Biochemist: The target is a thioesterase from the Sordariomycetes fungi, possibly just one domain of it, and the binder is a 72-residue minibinder.

Target sequence: MPTHTASLEFRVYHDPFGHIIDAGFSHFVSTCSFRMFESFEACLGDKVDELLNATGIGVTVKQLIVNIKRPVSYPDSIICAIRLGEFKPDRYFITVTMWSLQQQALAAKSSGWMVFFDYRKGKIANLMDIGGVYRDLHEALAVKCQKMK

Starting binder: ELKVKQKPLKSFNPGIRQYELEIESSEDILEDLGFINIIHISNKPVSDEEIAKSLEKFIEELKKEKEEEKKQ

Modelled complex:
Amino acid sequence: MPTHTASLEFRVYHDPFGHIIDAGFSHFVSTCSFRMFESFEACLGDKVDELLNATGIGVTVKQLIVNIKRPVSYPDSIICAIRLGEFKPDRYFITVTMWSLQQQALAAKSSGWMVFFDYRKGKIANLMDIGGVYRDLHEALAVKCQKMK
Amino acid sequence: ELKVKQKPLKSFNPGIRQYELEIESSEDILEDLGFINIIHISNKPVSDEEIAKSLEKFIEELKKEKEEEKKQ
């Protein structure tokens, strides 16, 4: 029954005045991160599901800062662009810039550190130490990072 | 002049639609600005033309931010 969970998440993301709360912007950041890793399915193969579902090597938030520039009201459309900053074998820095279609303006900007995590062992994971497809992922993201400068 | 196609994605919330934006010449624009991808999250349908027009303005703001970063 996915509708019960979805209804709760929708309600949490809007305050009584219909504005997206800070947790809603954090959800947009998480969404961009998941979609980024889906785009690397060629490197990860069947491990992409483990990453996205946190059942093996996955990703967790270490720190996230959200600067809300404008309230966003329902209904609206948010365009999110994600950029990698620093990328290390066990963590990476992201910036997500969020644009409101209705207002034709920047709604929020977020930045933070994401950490690779071994959910089976409960500890930080180093992609280069693990090797295999995870080393391939690290190298692919590192190349993307260099091109984005 | 920007051309955009919305590729639907499976949403985790049933009241919210998600799209990956395919931008004509997007590889040059995304790489020049340092972005990996652009996701459209909406609780109402929006046409490709409306997204494209708004995205042009968004891209200009992203260019301004990148120019300000170079002045550090």

Where do they meet?

Structural biologist: Along a target strand, where the binder's third strand makes backbone hydrogen bonds with target I78, C80 and I82. Its side chains reach a helical patch around target C32 and R35, while the binder's second helix covers target I79, A81 and W99. All structures and verdicts on binding here come from computation, not measurement. Each trial modifies the best design so far, the parent.

Biochemist: Trial 1 makes the swaps F35->R, I51->E and E69->D. What happens?

Structural biologist: It ranks far lower, with no reliable pose. In the parent, F35 lies against target A81, I82 and R83, I51 touches target L101, and E69 pairs with target R83. Putting charges at two hydrophobic contacts may be the problem, though the shorter acid could contribute.

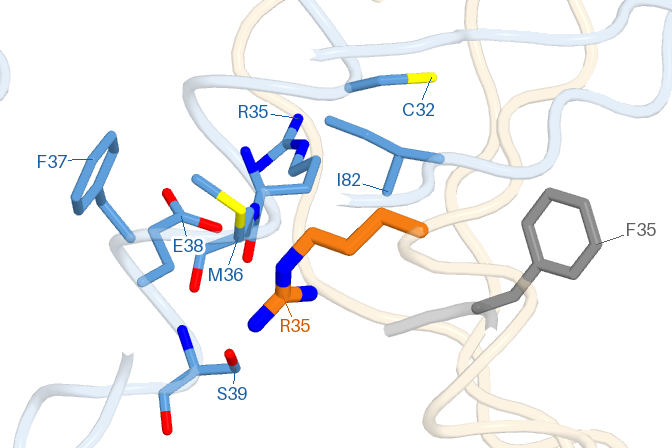
F35->R overlaid on the parent's pose near target R35, M36 and I82, with the old side chain gray, the new orange and target residues blue. Only one of the repeated predictions is pictured each time, with dashes for its possible hydrogen bonds; a bond that most other predictions lack is treated as absent in the text.

Biochemist: Trial 2 changes the second helix with K57->V and F58->I.

Structural biologist: The pair is predicted to be deleterious. V57 still touches target W99 but cannot hydrogen-bond to target Q104. I58 keeps target I79 and W99 while losing A81, T97 and L106, suggesting that isoleucine cannot span the surface the ring covers.

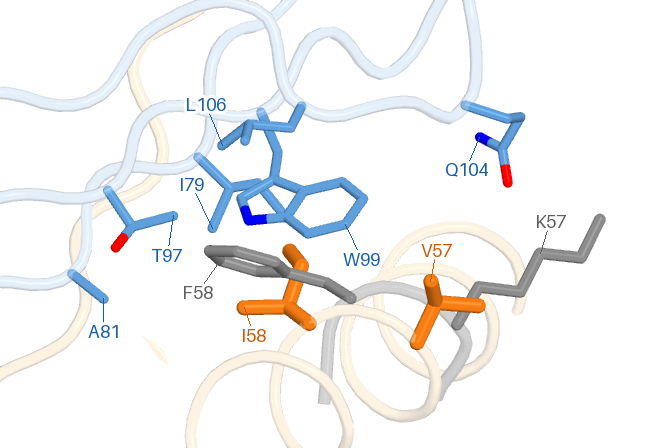
K57->V and F58->I beside target I79, W99 and Q104.

Biochemist: What about Q18->P and E31->K in trial 3?

Structural biologist: They rank level with the parent, which stays. In the second strand, P18 trades a hydrogen bond to target R35 for packing against target T31. K31, in the first helix, reaches target K147, where glutamate had no lasting partner. These changes may offset one another.

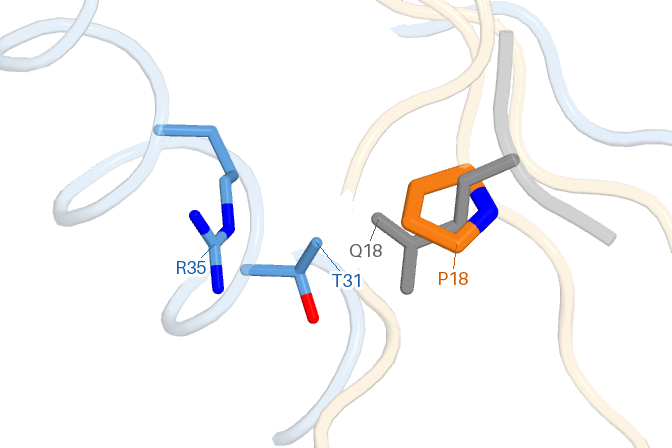
Q18->P with target T31 and R35.

Biochemist: Trial 4 brings I41->F and E65->D.

Structural biologist: The prediction is neutral, so neither is kept. The ring at loop position 41 adds target C32 and C80 to its contacts with F28 and T31, but binder N43 loses a backbone bond to target D76. D65, though shorter, preserves the salt bridge to target K109.

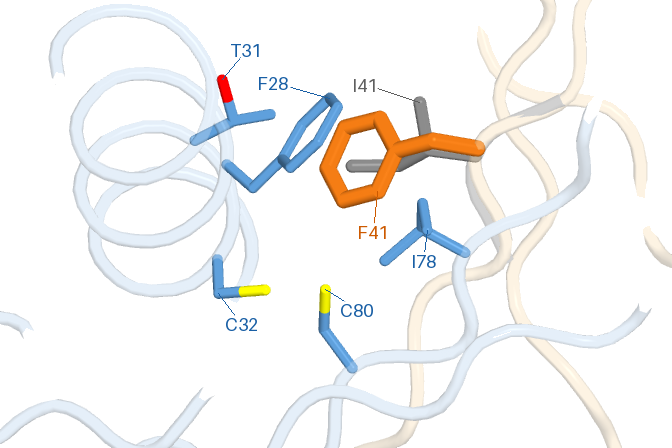
I41->F among target F28, T31, C32 and C80.

Biochemist: And trial 5, L55->E with K66->M?

Structural biologist: That is predicted to be strongly deleterious, and the binder cannot be placed with confidence. In the parent's second helix, L55 only grazes target I79 and K66 has no stable target partner, so the contacts explain little. Perhaps a charge at 55 disrupts the binder's own core.

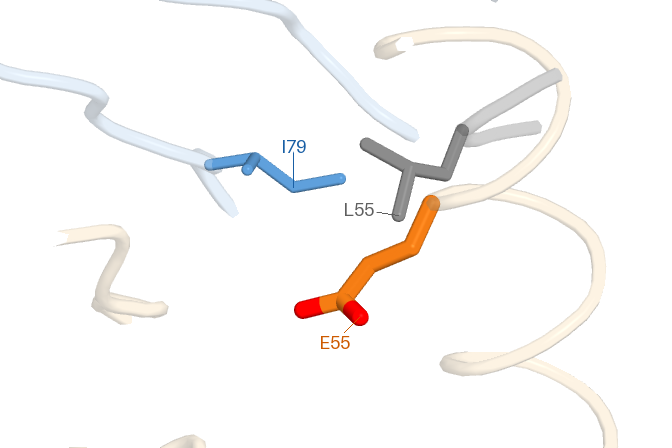
L55->E near target I79.

Biochemist: Trial 6 tries F12->I and Q18->G.

Structural biologist: The rank hardly moves, and the parent stands. Loop residue 12 leaves target F34 and merely brushes T31, while G18 gives up the hydrogen bond to target R35. Binder E20 forms a salt bridge with that arginine, which may compensate.

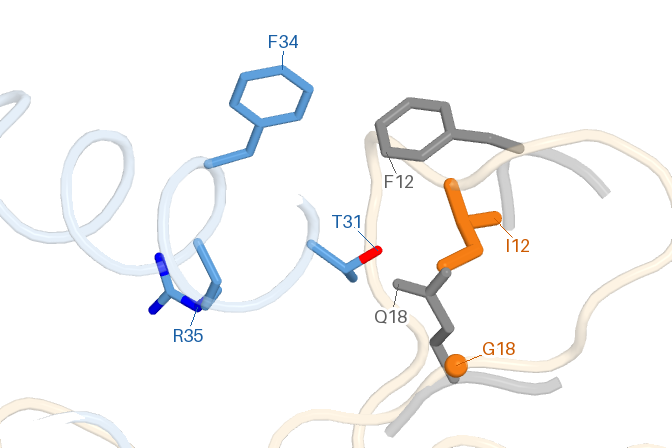
F12->I and Q18->G with target T31, F34 and R35.

Biochemist: Trial 7 combines N37->V, I39->F and N43->V, in and just after the third strand.

Structural biologist: This ranks higher and becomes the parent. The strand slides by two residues: the backbone partner of position 37 changes from target I82 to C80, and that of 39 from target C80 to I78. V37 now packs against target C32, and F39 against target F28, T31 and C80. V43 abandons target Y74, P75 and D76. The new register may suit these hydrophobic side chains, but no single swap can take the credit.

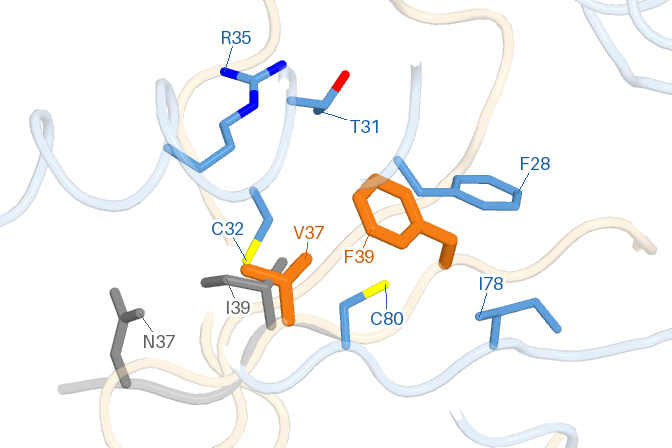
N37->V and I39->F near target F28, C32 and C80, with the old binder overlaid on the new pose.

Biochemist: From there, trial 8 makes Q18->L, V37->L and F58->K.

Structural biologist: It falls far below the parent and yields no trustworthy pose. L18 cannot replace glutamine's hydrogen bond to target R35, and L37 adds bulk beside target C32. K58 puts a charge where the ring covered target I79, A81 and W99, a plausible cause that isn't isolated here.

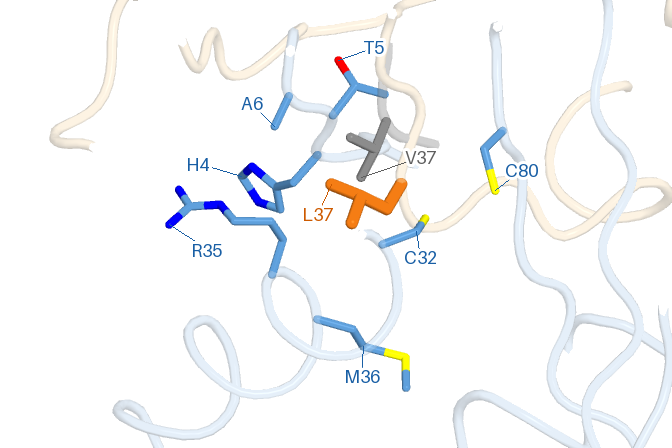
V37->L near target C32, R35 and C80.

Biochemist: How do E61->M and E65->H fare in trial 9?

Structural biologist: They rank lower. M61 retains the packing against target W99 and L106, whereas H65 loses the salt bridge to target K109. That points toward the missing acid at 65, although binder K10 also loses its bridge to target E41.

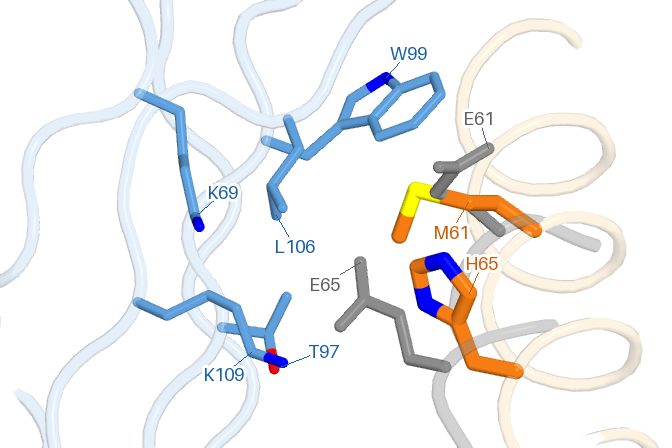
E61->M and E65->H facing target W99, L106 and K109.

Biochemist: Trial 10 alters a loop with V43->E and K44->R.

Structural biologist: These are predicted to be neutral and aren't adopted. E43 rests against target T5, which valine only skimmed, and position 44 has no persistent contact either way. This stretch seems peripheral in the current pose.

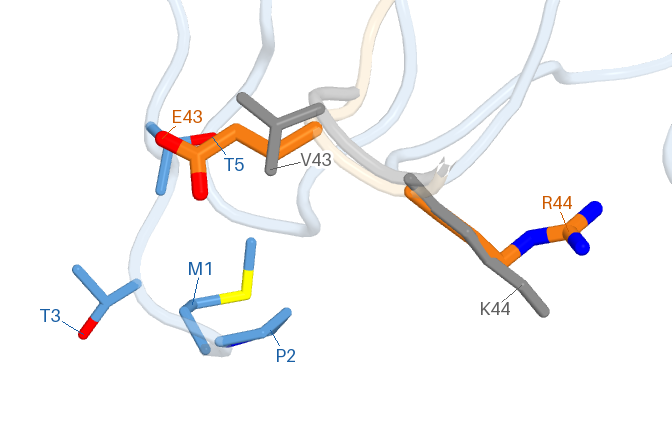
V43->E and K44->R near target T3 and T5.

Biochemist: Trial 11 returns to the third strand with G34->M and F39->I.

Structural biologist: A large predicted benefit makes this the new parent. Where glycine hardly reached the target, M34 makes a backbone hydrogen bond with target I82 and packs against I82, L84, K144 and M148. I39 keeps its bond to target I78 and its packing against F28 and T31, exchanging target C80 for F10. Replacing flexible glycine may steady the strand, and branched isoleucine also suits strands, so both could help.

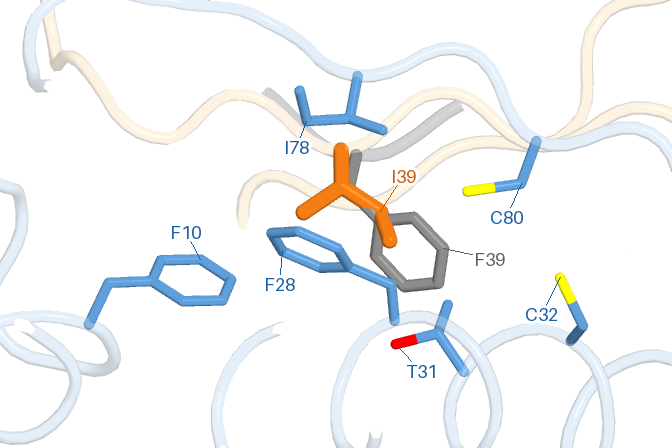
F39->I among target F10, F28, T31 and I78.

Biochemist: In trial 12, we have D32->E, M34->G and V37->N.

Structural biologist: The design ranks much lower. E32 loses aspartate's salt bridge to target R83, and G34 loses the backbone bond to target I82 and most packing. The pose shifts, with N37 pairing with target I82 instead of C80, as it did initially. This suggests that positions 34 and 37 help set the register.

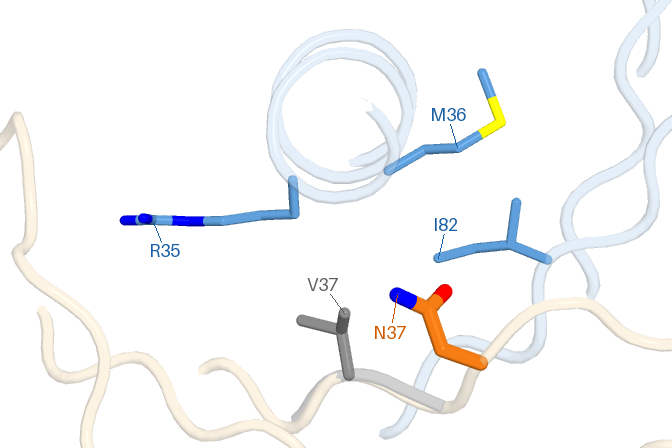
V37->N near target R35, M36 and I82, with the old binder superimposed on the new pose.

Biochemist: What do S54->L and E65->Q do in trial 13?

Structural biologist: Together they are predicted to be highly deleterious. On the second helix, L54 packs against target I79, L101 and Q104 but lacks serine's hydrogen bonds to target W99 and Q104. Uncharged Q65 cannot form the salt bridge to target K109. Binder F58 and L62 also lose contacts, so the helix may sit less snugly.

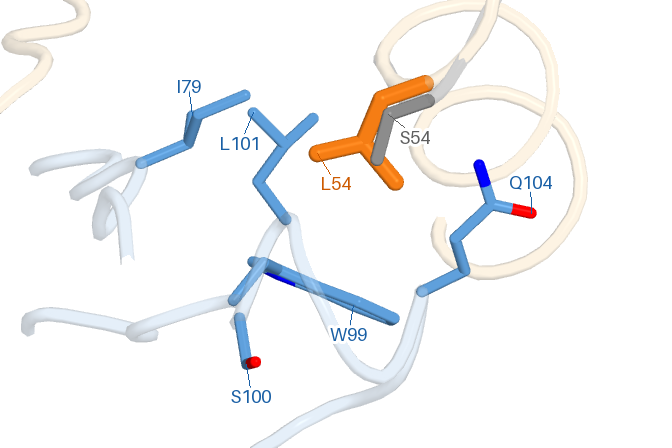
S54->L beside target W99, L101 and Q104.

Biochemist: Trial 14 pairs M34->A with S54->T.

Structural biologist: The pair is predicted to be beneficial, and both swaps carry forward. A34 loses target M148 but keeps the backbone bond to target I82 and packing against I82, L84 and K144, so a long side chain seems unnecessary. T54 retains a hydroxyl for target W99 and now packs against target Q104 instead of hydrogen-bonding to it. Either swap could account for the gain.

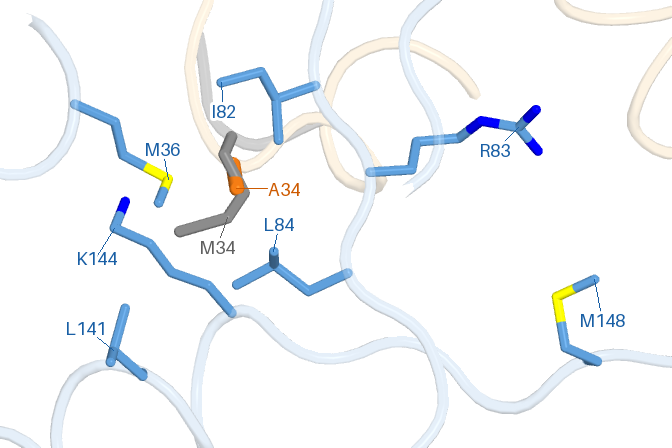
M34->A with target I82, L84, K144 and M148.

Biochemist: Trial 15 introduces L33->E, A34->T and E61->I.

Structural biologist: Its rank drops steeply. The pose shifts, and loop residue E33 exchanges packing against target A81 and R83 for a salt bridge with R83. T34 loses the backbone bond to target I82, and I61 keeps target W99 but not L106. The new charge pair apparently cannot repay those losses.

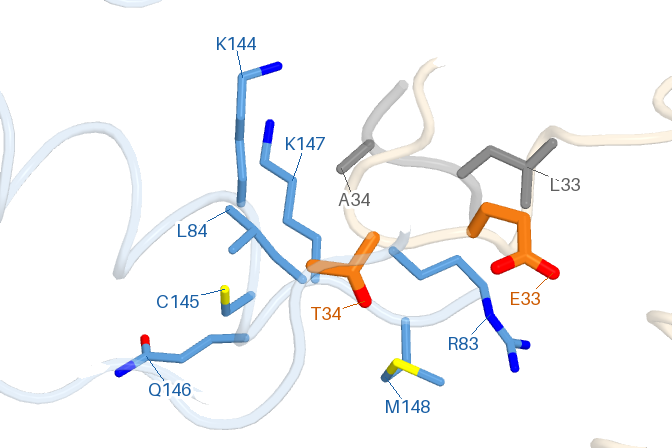
L33->E and A34->T near target R83, L84 and K144, with the old binder placed on the new pose.

Biochemist: And I36->F with I39->Q, in trial 16?

Structural biologist: The predicted effect is deleterious. F36 holds on to target A81 but loses I79. Q39 keeps its backbone pairing and gains a hydrogen bond to target T31, yet loses target F10. A polar amide may suit that aromatic patch less well than isoleucine does.

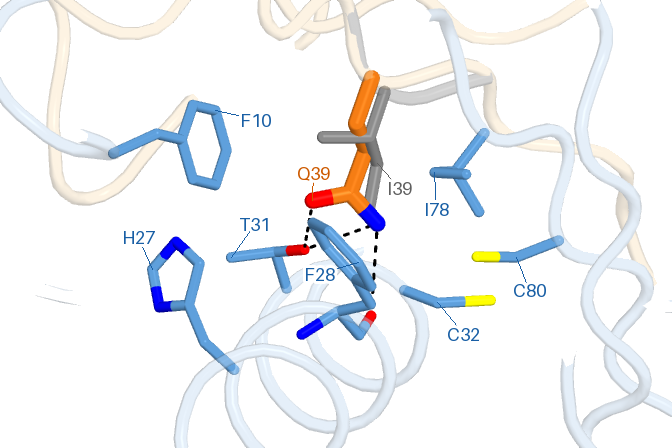
I39->Q among target F10, F28 and T31.

Biochemist: Trial 17 makes E31->P, D32->A and E61->Q.

Structural biologist: This ranks below the parent. Position 31 has no regular target contact before or after, A32 moves from target R83 to M148, and Q61 still touches target W99 and L106. Binder L33 and A34 lose some packing, perhaps because proline disturbs the end of the first helix.

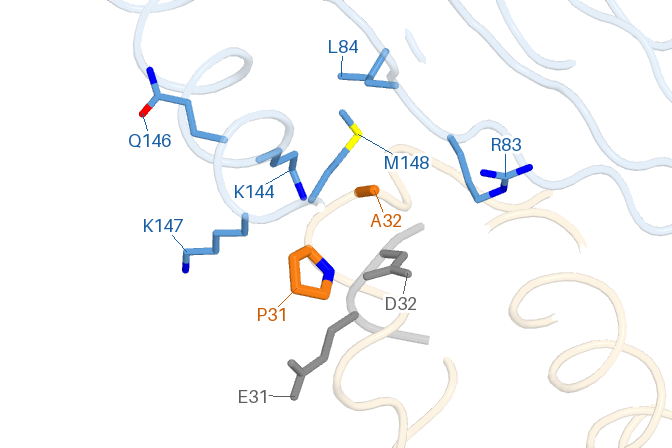
E31->P and D32->A near target R83 and M148.

Biochemist: Which design is best overall?

Structural biologist: The one from trial 14, which ranks far above the start and has a confidently predicted interface. It carries G34->A, N37->V, N43->V and S54->T, with position 39 back to isoleucine.

Final binder: ELKVKQKPLKSFNPGIRQYELEIESSEDILEDLAFIVIIHISVKPVSDEEIAKTLEKFIEELKKEKEEEKKQ

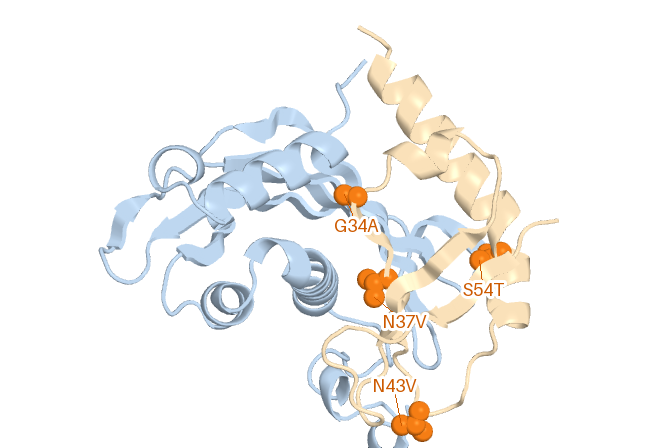
The final complex, with the target pale blue, the binder pale orange and side chains that differ from the start as orange spheres.

Biochemist: So what does this target want from a binder?

Structural biologist: The predictions favor extended backbone pairing, with binder positions 34, 37, 39 and 41 bonded to target I82, C80, I78 and D76, respectively. They favor alanine or methionine at 34, valine at 37, and hydrophobic side chains at 35, 36 and 39, with isoleucine at 39 facing target F10 and F28.

On the binder's second helix, they favor a small hydroxyl-bearing residue at 54 for target W99, an aromatic ring at 58 over target I79, A81 and W99, and an acid at 65 near target R83 and K109. Binder positions 12, 18 and 44 look more tolerant.

Lower-ranked designs suggest avoiding glycine or threonine at 34, polar residues at 37 and 39, leucine at 54, and charges at hydrophobic positions such as 33, 35, 51, 55 and 58. Because the swaps come in groups, each individual preference remains an inference.